# Side chain by side chain: an antibody Fv against a major tail protein

The target is a major tail protein: MKDYTYTIEVKGKTKKKTVLTFFYKGEKFGTRTSTKPPEAFEAYAVVEEPGQAPGILAVGKIKTCEQNTREMNNFYSRTGRQEKAFTILLK

The starting binder is an antibody Fv: VH: EVQLQQSGAELVKPGASVKLSCTSSGFTSNFFFMQWVKQRPEEGLEWIGRIFQGTDRTKYDPKFQGKATITVDTSSNTAYLQLNSLTSEDTALYYCTREDFSSFIGFEYWGQGTLVTVSA VL: DIQMTQSPASLSASVGETVTITCRASGNINGFLSWFQQKQGKSPQLLVYSASKLVDGVPSRFSGSGSGTQYSLKINSLQPEDFGTYYCQHTYGSTTTFGGGTKLEIK

Here is the predicted structure of the unmutated complex.
Amino acid sequence: MKDYTYTIEVKGKTKKKTVLTFFYKGEKFGTRTSTKPPEAFEAYAVVEEPGQAPGILAVGKIKTCEQNTREMNNFYSRTGRQEKAFTILLK
Amino acid sequence: EVQLQQSGAELVKPGASVKLSCTSSGFTSNFFFMQWVKQRPEEGLEWIGRIFQGTDRTKYDPKFQGKATITVDTSSNTAYLQLNSLTSEDTALYYCTREDFSSFIGFEYWGQGTLVTVSA
Amino acid sequence: DIQMTQSPASLSASVGETVTITCRASGNINGFLSWFQQKQGKSPQLLVYSASKLVDGVPSRFSGSGSGTQYSLKINSLQPEDFGTYYCQHTYGSTTTFGGGTKLEIK
Repeated sequence: MKDYTYTIEVKGKTKKKTVLTFFYKGEKFGTRTSTKPPEAFEAYAVVEEPGQAPGILAVGKIKTCEQNTREMNNFYSRTGRQEKAFTILLK
Repeated sequence: EVQLQQSGAELVKPGASVKLSCTSSGFTSNFFFMQWVKQRPEEGLEWIGRIFQGTDRTKYDPKFQGKATITVDTSSNTAYLQLNSLTSEDTALYYCTREDFSSFIGFEYWGQGTLVTVSA
Repeated sequence: DIQMTQSPASLSASVGETVTITCRASGNINGFLSWFQQKQGKSPQLLVYSASKLVDGVPSRFSGSGSGTQYSLKINSLQPEDFGTYYCQHTYGSTTTFGGGTKLEIK
């Protein structure tokens, strides 16, 4: 997934928040903010279709992202949609 | 039991905007498309667009780009259709319809429709 | 974009007759075709999905068929409650399009 990049930042002094920002071909397409520490995030899942910016399907554990990816791809396939989902690991 | 309840009829002036609501109850799934469909008097159904609850991604028929904006508030289980720059061509009945991702049946659940009348 | 052409636009028939309504897609929609019934003053109701699968509770006198670009809804032995307007719809690809509708009236 060379075209997908991300950043993870911790912001705030007293109430720290983790901010994940997601990019496709250098353009931001989503953010997620959480009270969980950065270590809690193992993967994210995206939905993609031709001619549109990607969307964030899920962020968190690998198993959750992979399950959501599989379920959405099954829906897309069985209803004739061109959208696709896939999971990207956070390293 | 599942229900889609739409907001009441609207009488509005040309050039104004209107925001219609569609509230879901009785559903167990958190992932679905909420679709919006237009029907002018004595005419057919036109798909306006949809929102993917979960990702907030939208898709519109090209005829409604710039005219319609679809949003959702997950805390209230309510989807919205905003129509801008209203003209007499926007006088129509507007339906919401829900397509749950757990089934492959399609536009299974429909609201009762909201009549929008655009009059000088 | 795939356009749906529905025919006939209107149809008069008597109770007990068999009628067929057709939809033609401007491109292959691979069986991702639905049929709806709308009675006067009511919301549309889904009858058929995936070209030929009946929604639970829909009477067996309704049947859908077709593939590629040509699809049909057949109603055997029309009943009084079957009169109304019928729409086809595809979900194939990027967008969703309804046919123009067929108004089925009592003769």

The site centers on a target helix bearing Met72, Phe75, Arg78 and Thr79, followed by a loop from Gly80 to Glu83. Alongside lies a stretch of strand and loop from Val47 to Leu57.

Binder residues are marked VH or VL, and unmarked residues belong to the target. Numbering is sequential along each chain. All structures and binding outcomes here are computed, not measured. Each trial alters the parent, meaning the best design so far.

## 1. VL Gly93Asp

With VL Gly93Asp, the binder is predicted to hold the target less tightly. The CDR-L3 glycine makes a backbone-to-backbone hydrogen bond with Gly80, whereas aspartate only grazes Gly80 and Gln82. So close an approach may leave little room for a side chain.

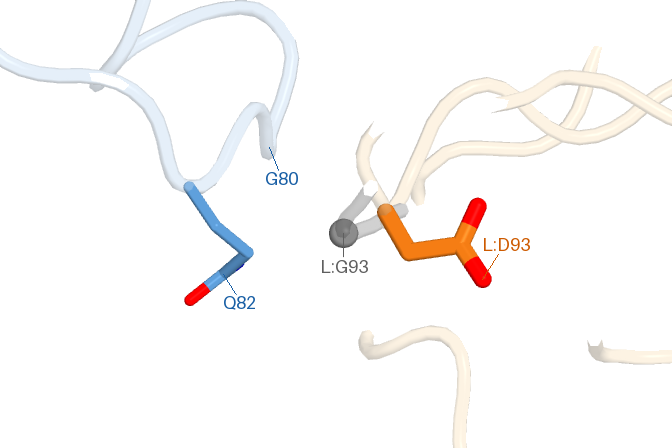
VL Gly93Asp near Gly80 and Gln82, with the old residue in gray, the new one in orange and the target in blue. These views use one predicted model apiece and draw its polar contacts as dashes; the text counts only contacts that most of the models share.

## 2. VH Glu99Val

The computed verdict on VH Glu99Val is greatly reduced binding. In CDR-H3, the glutamate rests against Phe75 and forms a salt bridge with Arg81. Valine is shorter and uncharged, but the variant yields no reliable model of the complex, so its contacts are unknown.

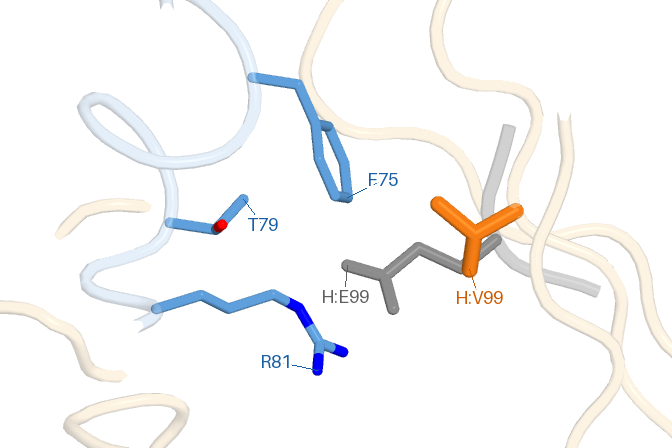
VH Glu99Val, with target Phe75, Thr79 and Arg81.

## 3. VH Phe101Val

The next substitution is VH Phe101Val, and the predicted outcome is improved binding. Valine keeps this CDR-H3 position's contacts with Met72 and Phe75 and adds Glu71. Elsewhere, VH Phe31 meets Asn68, while VL Thr91 lets go of Thr79 and Arg81. A smaller hydrophobic group may let the helix settle more comfortably. This variant becomes the parent.

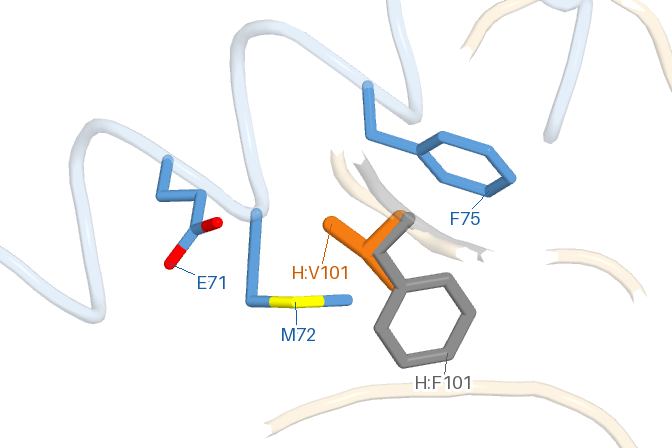
VH Phe101Val beside target Glu71, Met72 and Phe75.

## 4. VL Phe32Gln

Set against the parent, VL Phe32Gln is predicted to bind worse. The CDR-L1 ring lies across Arg78, Thr79 and Gly80 at the end of the helix, while glutamine merely brushes Arg78. CDR-L3 gains contacts with Thr79, but VH Arg50 loses its salt bridge to Glu83, and VH Thr55 leaves Ile56 and Leu57. A flexible polar side chain seems a poor cover for this patch.

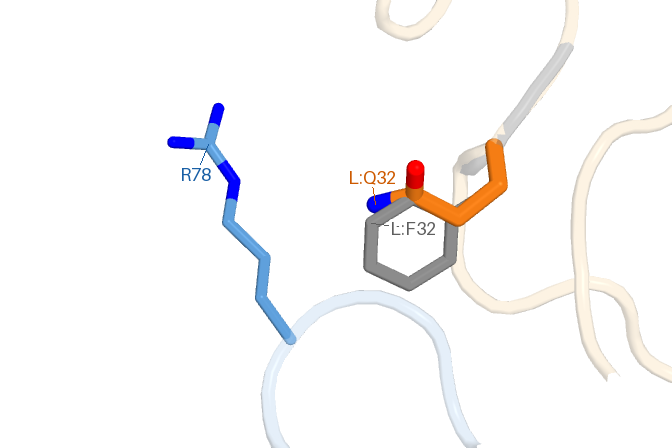
VL Phe32Gln near target Arg78, with the old binder overlaid on the new pose.

## 5. VL Phe32Leu

For VL Phe32Leu, predicted binding is about flat. Leucine holds on to Thr79 alone, and CDR-L3 again moves into contact with that residue. The bridge from VH Arg50 to Glu83 disappears here too, so its loss alone is unlikely to explain the glutamine result. Nonpolar contact with Thr79 may be enough. The parent keeps phenylalanine.

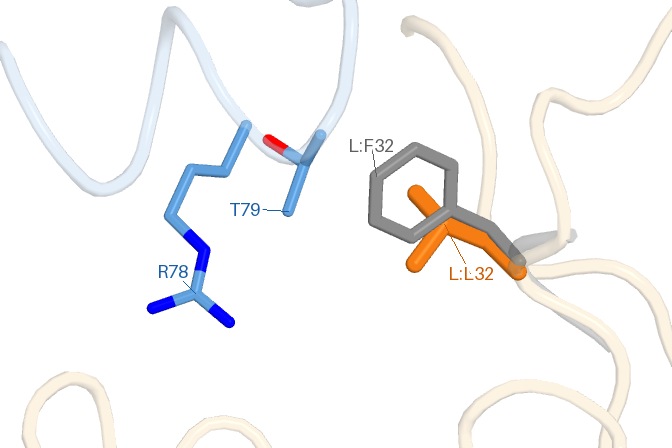
VL Phe32Leu near target Arg78 and Thr79, with the old binder overlaid on the new pose.

## 6. VH Phe33Gln

Carrying VH Phe33Gln, the binder is severely impaired in predicted binding. The CDR-H1 phenylalanine sits against Phe75, whereas glutamine makes only glancing contact with Phe75, Arg81 and Glu83. The likely cost is the loss of packing between two aromatic rings.

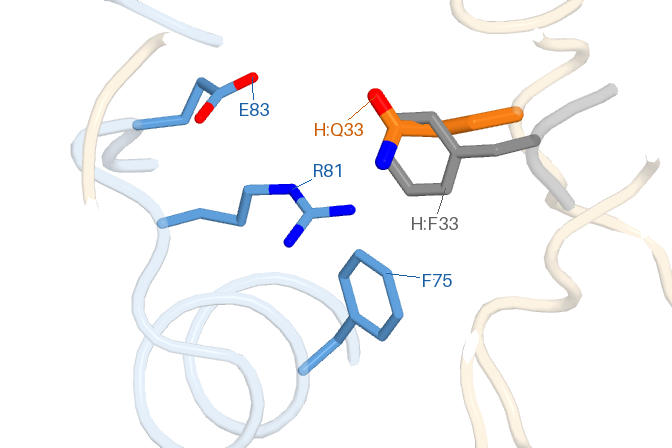
VH Phe33Gln, with target Phe75, Arg81 and Glu83.

## 7. VH Thr58Pro

With VH Thr58Pro, the binder is expected to bind less tightly. The CDR-H2 threonine hardly reaches Gln52, and proline has no consistent target contact. Nearby VH Thr55 loses Val47, Gly55 and Ile56, although other contacts appear, including a backbone hydrogen bond from VH Gly54 to Arg32. Proline's constrained backbone may reshape the loop where it meets the target strands.

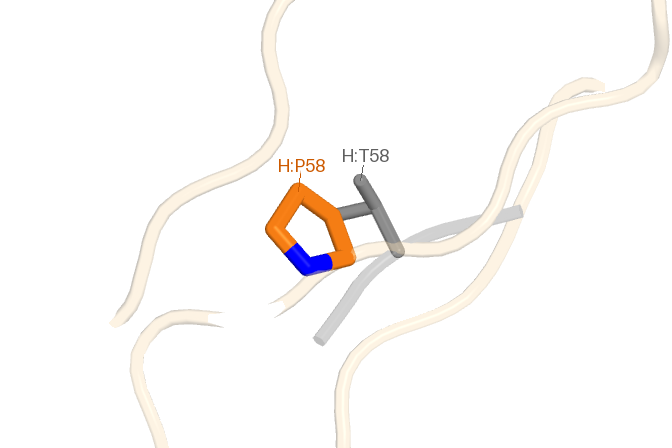
VH Thr58Pro, with no target residue near enough to draw.

## 8. VL Gly93Thr

The modelled verdict on VL Gly93Thr is reduced binding. The backbone hydrogen bond to Gly80 gives way to faint contact with Gly80 and Arg81. A new hydrogen bond from VL Ser94 to Glu49 apparently does not compensate, and the branched side chain may crowd the two loops.

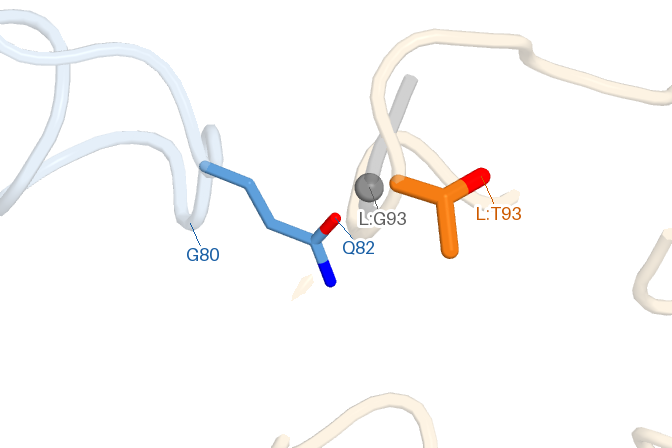
VL Gly93Thr beside target Gly80 and Gln82.

## 9. VL Gly93Asp

VL Gly93Asp returns, now on the parent carrying VH Val101, and the predicted outcome is a decline. This time aspartate keeps the Gly80 hydrogen bond and leans on Gln82, so losing that bond cannot explain every result here. Glycine's small size or backbone freedom may matter in itself.

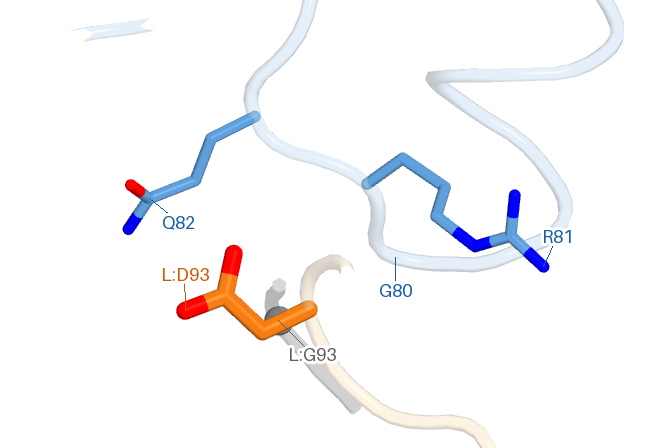
VL Gly93Asp, with target Gly80, Arg81 and Gln82.

## 10. VH Lys59Asn

Compared with the parent, VH Lys59Asn has roughly equivalent computed binding. A salt bridge from CDR-H2 to Glu49 becomes a hydrogen bond, suggesting that a neutral polar partner serves about as well as a positive one. The parent retains lysine.

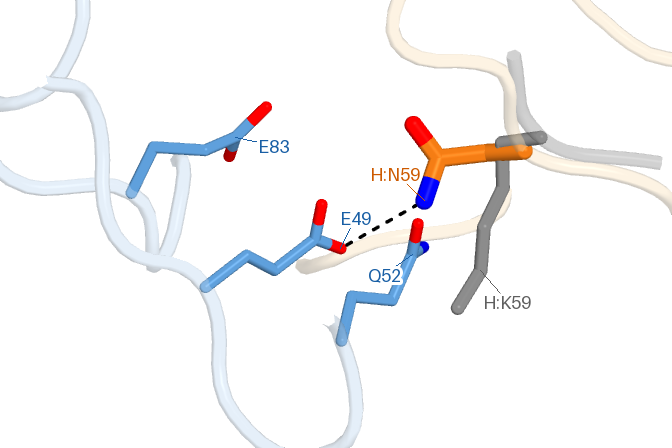
VH Lys59Asn near target Glu49, Gln52 and Glu83.

## 11. VH Glu99Tyr

The call for VH Glu99Tyr is that predicted binding is sharply down. Tyrosine preserves contact with Phe75 and adds Thr79, and the CDR-H3 backbone gains hydrogen bonds to Arg78. However, VH Phe104 loses Asn74, and VH Thr55 loses Ile56 and Leu57.

The glutamate shows no salt bridge to Arg81 in this parent, so the contacts do not fully explain the drop. Since valine also fares badly, glutamate's shape or its negative charge near Arg81 may be important.

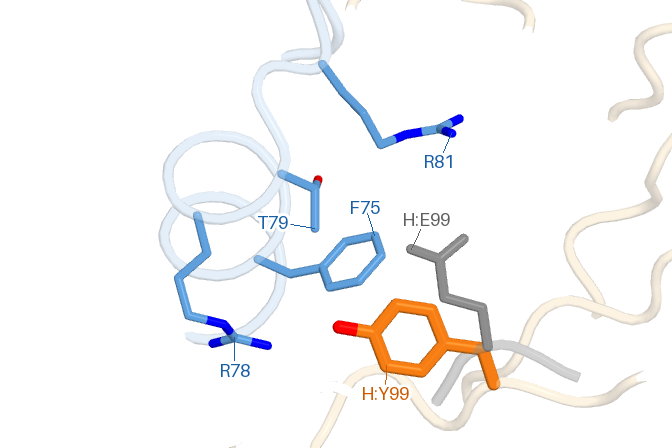
VH Glu99Tyr among target Phe75, Arg78, Thr79 and Arg81.

## 12. VH Phe104Gln

Carrying VH Phe104Gln, the binder is predicted to be weaker than the parent. The CDR-H3 ring spans Asn74, Phe75, Arg78 and Thr79 on adjacent helical turns, while glutamine only skims Arg78. Backbone hydrogen bonds from VH Val101 and VH Ser103 to Arg78 appear, but seem not to replace that broad coverage.

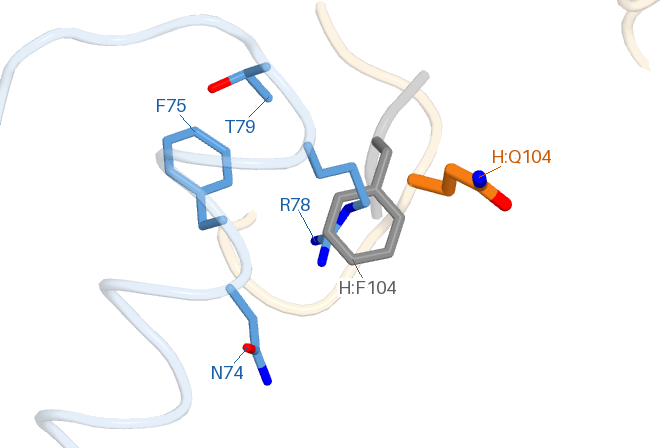
VH Phe104Gln, with target Asn74, Phe75, Arg78 and Thr79.

## 13. VH Ser103Trp

With VH Ser103Trp, the modelled binder grips less tightly. Serine sits in CDR-H3 at the fringe of Phase75's neighborhood, touching it only lightly, and tryptophan finds no stable partner, although VH Ser102 gains a hydrogen bond to Glu71. The extra bulk adds no packing, and the contacts leave the decline unexplained.

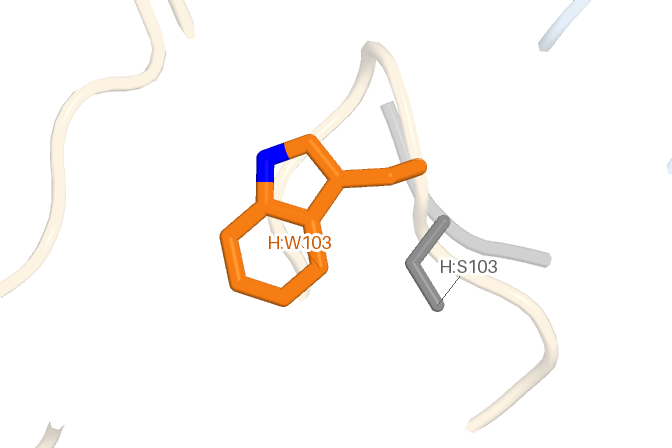
VH Ser103Trp, with no target residue close enough to show.

## 14. VH Phe104Leu

The predicted verdict on VH Phe104Leu is reduced binding. Like glutamine, leucine gives up the ring's spread across the helix for a light touch on Arg78, and the same backbone hydrogen bonds appear. VH Thr55 also loses Val47. Hydrophobicity alone seems insufficient here, which points to the ring's reach and flat face.

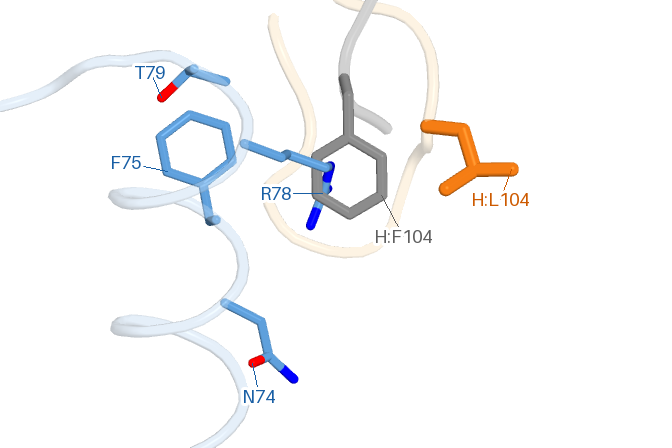
VH Phe104Leu beside target Asn74, Phe75, Arg78 and Thr79.

## 15. VH Phe33Tyr

The substitution is VH Phe33Tyr, and the computed outcome is improved binding. The ring stays against Phe75, adds packing with Tyr76, and gains hydrogen bonds to Tyr76 and Glu83. Tyrosine plausibly preserves the aromatic contact that glutamine gives up while offering a hydroxyl to polar neighbors. This variant becomes the parent.

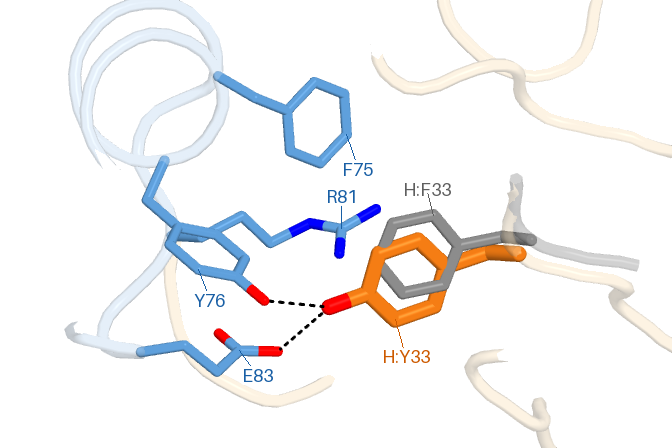
VH Phe33Tyr among target Phe75, Tyr76, Arg81 and Glu83.

## 16. VH Arg57Gln

Set against the parent, VH Arg57Gln is predicted to bind better. The CDR-H2 arginine hydrogen-bonds to the backbone of Ala53 and Pro54 and lies against Ala53 and Gly55. Glutamine bonds to the backbone of Val47 and Ala53 and nestles against Val47 and Gly55. A shorter amide, able both to donate and to accept hydrogen bonds, may suit this exposed backbone.

Elsewhere, VH Asn30 gains a hydrogen bond to Glu71 and VH Arg50 presses against Arg81, while VH Tyr33 loses its bond to Glu83. The substitution is kept.

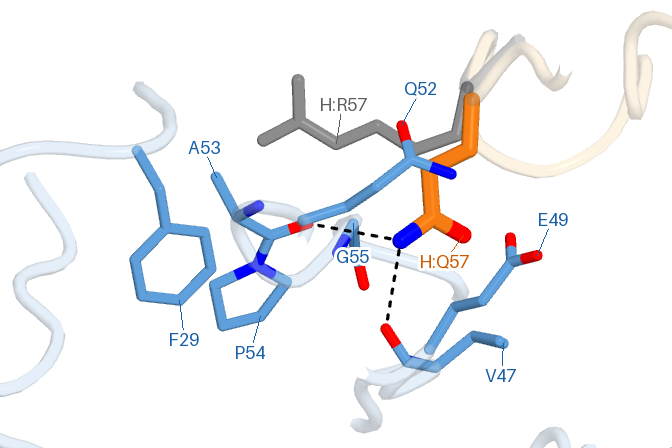
VH Arg57Gln, with target residues including Val47, Ala53, Pro54 and Gly55.

## What this target wants from a binder

The best design combines VH Phe101Val, VH Phe33Tyr and VH Arg57Gln. It is predicted to bind far better than the starting Fv, with a confidently modelled interface.

Its sequence is: VH: EVQLQQSGAELVKPGASVKLSCTSSGFTSNFFYMQWVKQRPEEGLEWIGRIFQGTDQTKYDPKFQGKATITVDTSSNTAYLQLNSLTSEDTALYYCTREDVSSFIGFEYWGQGTLVTVSA VL: DIQMTQSPASLSASVGETVTITCRASGNINGFLSWFQQKQGKSPQLLVYSASKLVDGVPSRFSGSGSGTQYSLKINSLQPEDFGTYYCQHTYGSTTTFGGGTKLEIK

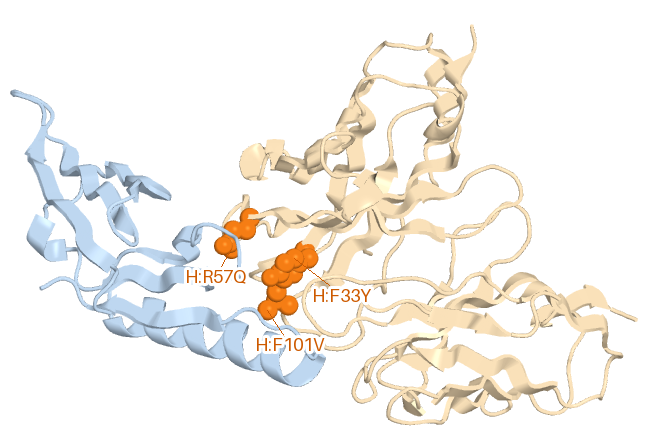
The final complex, with the target in pale blue, the binder in pale orange and the changed side chains as orange spheres.

The predictions favor a closely fitted cluster around Phe75: aromatic rings at VH 33 and VH 104, a compact valine at VH 101 and glutamate at VH 99. Tyrosine does best of the residues tried at VH 33, where it also reaches Tyr76.

On one flank, they favor glycine at VL 93 against Gly80 and a nonpolar side chain, phenylalanine or leucine, at VL 32 against Thr79. On the other, glutamine at VH 57 suits the target backbone, while VH 59 accepts lysine or asparagine.

The largest predicted penalties come from replacing VH Glu99 or removing the ring at VH 33. The models also disfavor glutamine at VL 32, glutamine or leucine at VH 104, aspartate or threonine at VL 93, proline at VH 58 and tryptophan at VH 103.